# Substitutions in a minibinder against a leucine-rich repeat protein

The target was a leucine-rich repeat (LRR) protein from Halanaerobacter jeridensis.

Target sequence: MRNLDLEENQITDVATLFFDLTELEKLRLDNNRIRSISGVAEESKLKKLFLHDNNLSSLDLRGFPNVWDVSLENNELSTINLDGFSGALIISAYNNNLTSTAGFKLSQKIHLGKLSLAENKISNIEGLRDLENLEIIDLRNNLVSDITGLSNLPSLETLSLYYNRLTNIDVLLKFDQLETVYLYGNPDLITNDDKTYDETFYPRSQAREVIETLKSRGVMVSFEIVNPY

Starting binder sequence: GELTPEHVKYATDLVAPMFKYMGLTPDSDPEDLDELRRRVEDSVRRQFPDLSEDQKEQVRQLISDTLDRLLEEERRQ

All structures and binding effects described here were computed, and none was measured.

## Trial 1: R46K

The starting design, the first incumbent, had no reliable placement on the target, so Arg46 in its helix 2 had no assignable partners. R46K underperformed in silico and was discarded. The variant could not be placed either, leaving the result unexplained.

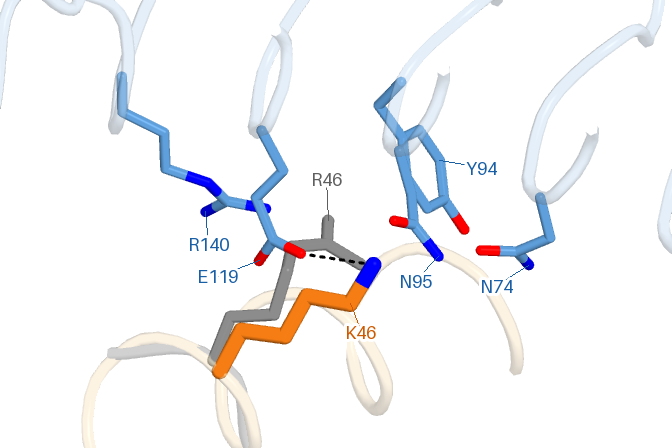
R46K near target Asn95 and Glu119, with the old binder overlaid on the new pose (old side chain gray, new orange, target residues blue). Here and below, any dashes link polar atoms that lie close in one sampled model; the text goes by what most predictions agree on, which may be fewer bonds.

## Trial 2: K20P

K20P replaced binder Lys20 in helix 1, whose contacts were likewise unknown. The predicted effect was negative, and lysine stayed. No dependable complex emerged, but proline lacks a backbone amide hydrogen and may have disturbed the helix.

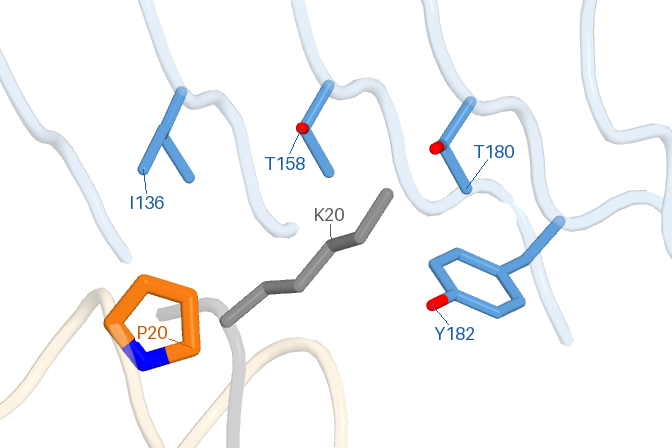
K20P with target Ile136, Thr158, Thr180 and Tyr182.

## Trial 3: K9E

K9E reversed the charge of binder Lys9, a helix 1 residue without established partners. The variant was predicted to bind worse and was dropped. Its position remained uncertain, so no particular repulsion could be blamed.

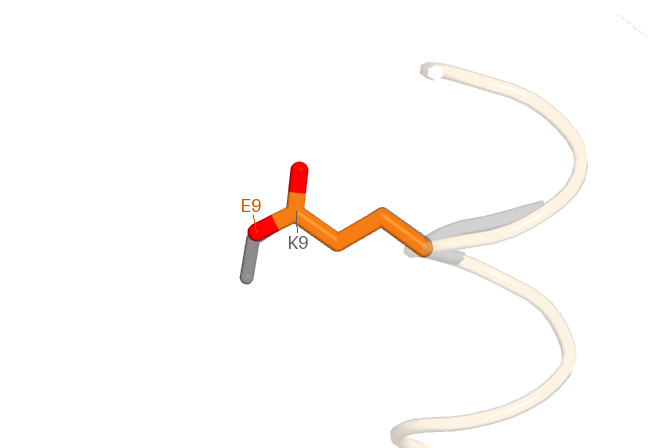
K9E with the old binder overlaid on the new pose and no target residue close enough to draw.

## Trial 4: K9I

K9I exchanged the same lysine for a branched hydrophobic residue. The substitution was predicted to be tolerated, and the incumbent stood. Docking was still unresolved, although the result suggested that this design did not need a positive charge here.

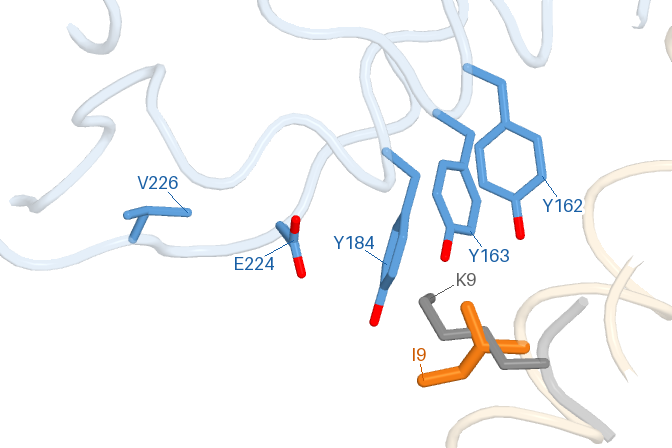
K9I with target Tyr162, Tyr163, Tyr184, Glu224 and Val226.

## Trial 5: P17A

P17A removed a proline of undetermined contacts from binder helix 1. It was predicted to be damaging and was not kept. No trustworthy interface was available to explain this, but alanine's greater helix propensity was evidently not enough to help.

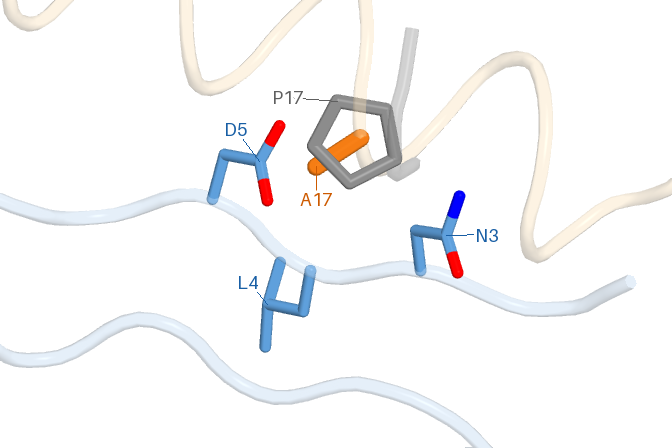
P17A near target Asn3, Leu4 and Asp5, with the old binder overlaid on the new pose.

## Trial 6: Y10T

Y10T put a small polar residue in place of binder Tyr10 in helix 1, whose partners were also undefined. The variant underperformed in silico, so tyrosine remained. Its binding mode was unclear, and the loss of aromatic surface was only a possible cause.

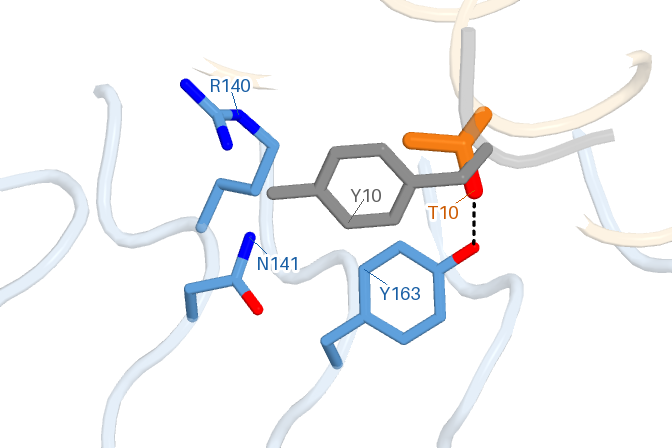
Y10T with target Arg140, Asn141 and Tyr163.

## Trial 7: D13Y

D13Y replaced binder Asp13, another helix 1 residue with no assignable contacts. The substitution was predicted to be advantageous, and the variant became the incumbent. The binder now adopted a credible pose, with its Tyr13 against target Tyr162 and Tyr184. An aromatic ring probably suited this tyrosine-rich surface better than a short carboxylate, which is costly to remove from water.

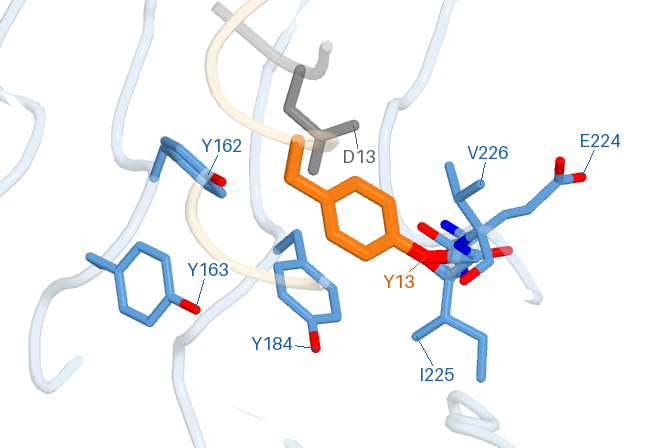
D13Y with target Tyr162, Tyr163, Tyr184 and Glu224.

## Trial 8: Y21F

Y21F removed the hydroxyl of binder Tyr21 in helix 1. This residue had rested against target Lys114, Ser116, Ile136 and Asp138, with its backbone hydrogen-bonded to Lys114. The variant outperformed the incumbent in silico and replaced it. Phe21 kept the backbone bond and most of the packing, exchanging target Asp138 for Leu115. A plain ring may have fitted this partly nonpolar patch without the cost of burying a hydroxyl.

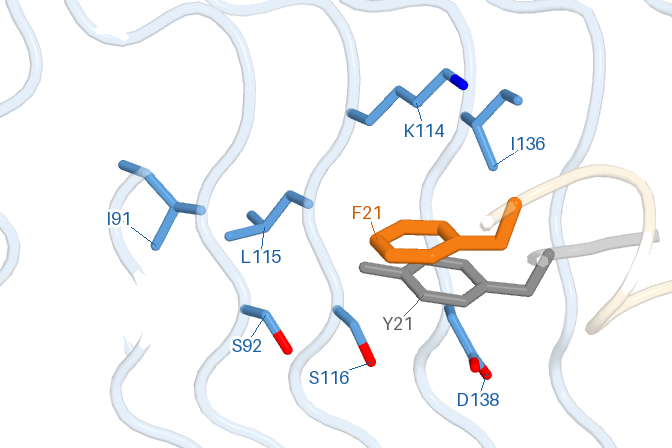
Y21F with target Lys114, Leu115, Ser116, Ile136 and Asp138.

## Trial 9: E2R

E2R reversed the charge of Glu2, which lay in the binder's N-terminal loop and had no persistent target partner. The predicted effect was neutral, and the substitution was not adopted. Arg2 also made no lasting contact, which probably explained the indifference.

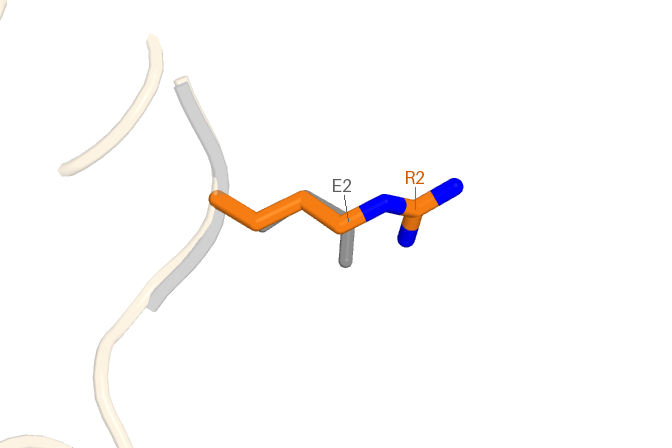
E2R, with no target residue close enough to draw.

## Trial 10: P17L

P17L replaced binder Pro17, which in the incumbent lay against target Tyr182. The variant was predicted to bind better and was carried forward. Leu17 packed against target Asp138, and neighboring contacts shifted. Binder Lys9 gained a hydrogen bond to the backbone of target Glu224, and binder Tyr10 met target Tyr162. Binder Tyr13 left target Tyr184 and gained a hydrogen bond to Ser160.

Because alanine had fared poorly here, leucine's larger side chain probably mattered beyond the removal of proline, although the two were tried in different backgrounds.

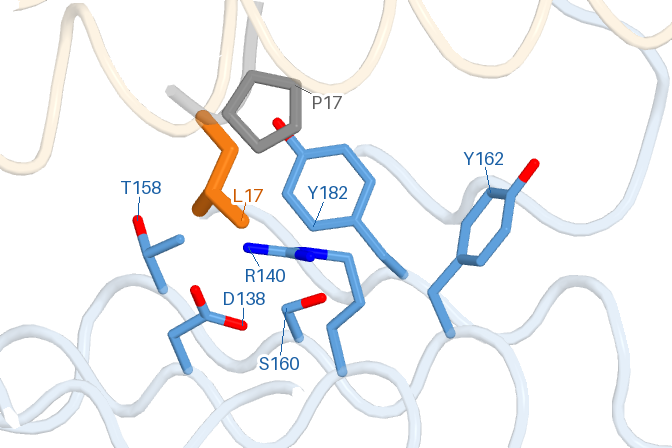
P17L with target Asp138, Ser160, Tyr162 and Tyr182.

## Trial 11: E31L and S43T

E31L and S43T were made together in binder helix 2. Glu31 had no stable target contact, whereas Ser43 hydrogen-bonded to target Glu119. The predicted effect was strongly negative, and both were discarded. The binder could no longer be placed reliably. An exposed leucine, the lost negative charge or a β-branched threonine within the helix might have contributed, but the trial could not separate them.

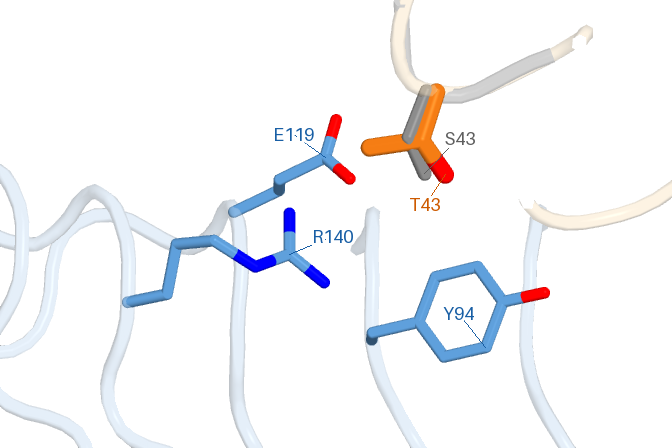
S43T near target Tyr94, Glu119 and Arg140, with the variant overlaid on the earlier design's pose.

## Trial 12: A16Q

A16Q lengthened binder Ala16 in helix 1, which only grazed target Tyr182. The variant performed about as well as the incumbent in silico and was not retained. Gln16 made similarly marginal contact, suggesting a peripheral position. Binder Lys9 lost its bond to the backbone of target Glu224 at no evident net cost.

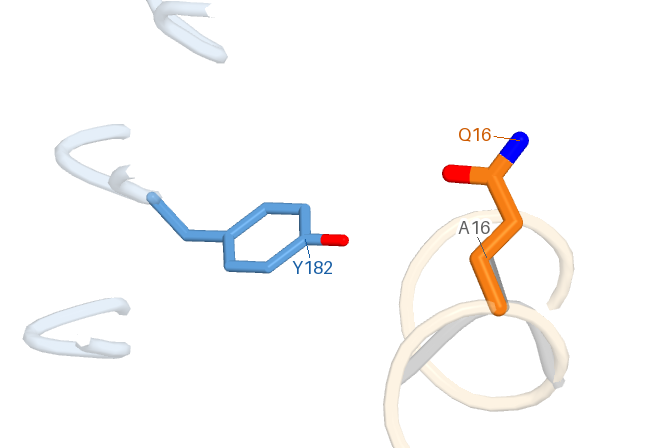
A16Q with target Tyr182.

## Trial 13: R39L

R39L replaced binder Arg39 in helix 2, which formed a salt bridge with target Glu73. The variant was predicted to bind far worse, and arginine stayed. With leucine, the complex lost its well-defined arrangement. The charge pair had probably helped to hold helix 2 against this acidic target loop, a role that a short hydrocarbon could not fill.

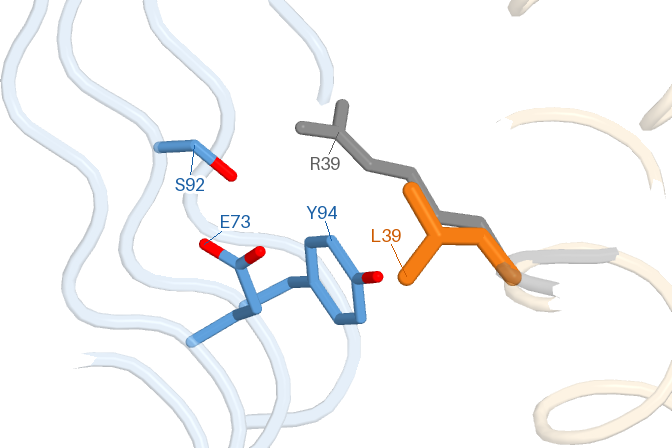
R39L near target Glu73, Ser92 and Tyr94, with the variant overlaid on the earlier design's pose.

## Trial 14: E2R and K9Q

E2R was combined with K9Q. Binder Glu2 had no regular partner, while Lys9 lay against target Tyr184 and Ile225 and bonded to the Glu224 backbone. The predicted effect was positive, and the pair entered the incumbent.

Arg2 now rested on target Tyr229. Gln9 hydrogen-bonded to target Tyr162 and the backbones of Glu224 and Val226, while still touching Ile225. Binder Glu6 gained packing against target Tyr184 and Ile225. An amide, which both donates and accepts hydrogen bonds, plausibly suited the exposed backbone better than the other side chains tried there. The neutrality of E2R alone pointed toward K9Q, but that result preceded P17L, so neither substitution could take sole credit.

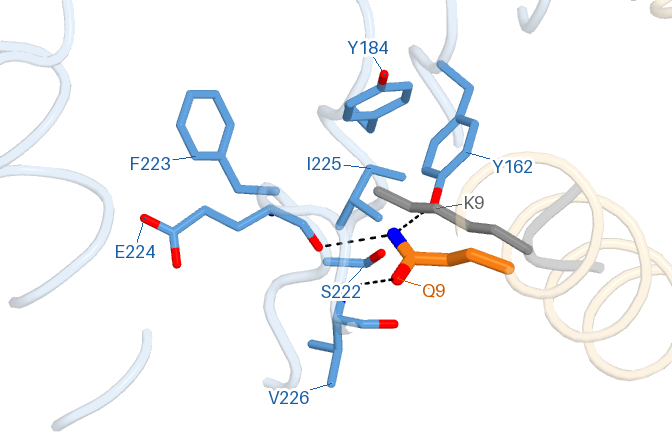
K9Q with target Tyr162, Tyr184, Glu224, Ile225 and Val226.

## Trial 15: S43A

S43A removed the hydroxyl of binder Ser43, a hydrogen-bond partner of target Glu119. It was predicted to be tolerated, leaving the incumbent in place. Ala43 only brushed target Glu119 and Arg140, and binder Gln9 lost its bond to target Tyr162. Both hydrogen bonds therefore appeared dispensable, and the large loss in trial 11 more likely reflected threonine's shape, E31L or their combination.

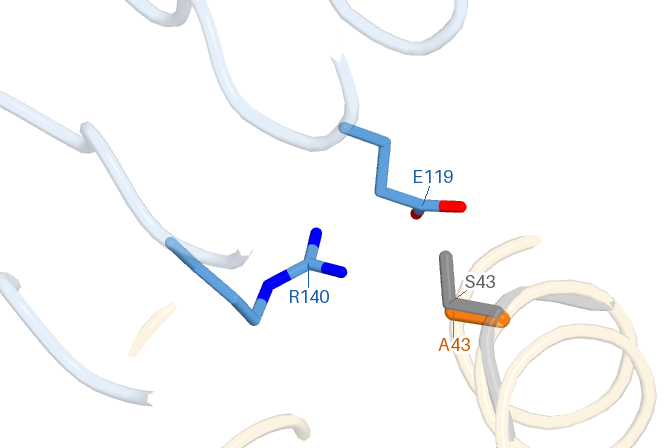
S43A with target Glu119 and Arg140.

## The best design and what the predictions favored

The best design came from trial 14 and carried E2R, K9Q, D13Y, P17L and Y21F. It was predicted to bind far better than the start, with a confidently modelled interface.

Final binder sequence: GRLTPEHVQYATYLVALMFKFMGLTPDSDPEDLDELRRRVEDSVRRQFPDLSEDQKEQVRQLISDTLDRLLEEERRQ

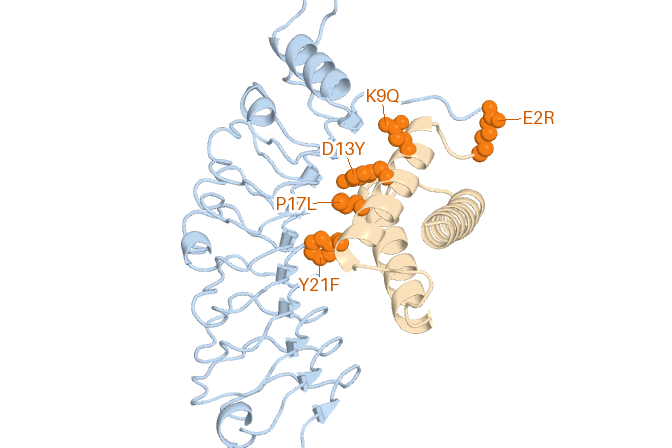
The final complex, with the target pale blue, the binder pale orange and side chains that differ from the start as orange spheres.

Along binder helix 1, the predictions favored aromatic and hydrophobic side chains. Tyr10 and Tyr13 covered the surface around target Arg140 and Tyr162, Leu17 met target Asp138, and Phe21 lay against target Ile90 and Lys114 to Ser116. At the target's C-terminal loop, they favored an amide at binder position 9 for backbone hydrogen bonding, together with arginine at position 2.

Along helix 2, the modelled interface relied on complementary charges. Binder Arg39 paired with target Glu73 and had the strongest support from the trials. Binder Arg38, Arg46 and Glu31 formed salt bridges with target Asp53, Glu119 and Arg28, respectively, although these bridges were not individually tested in the final pose. Binder position 43 accepted serine or alanine, and position 16 alanine or glutamine.

The predictions argued most strongly against R39L and the E31L and S43T pair. On the less certain evidence of the poorly placed starting design, they also disfavored K9E, Y10T, P17A, K20P and R46K.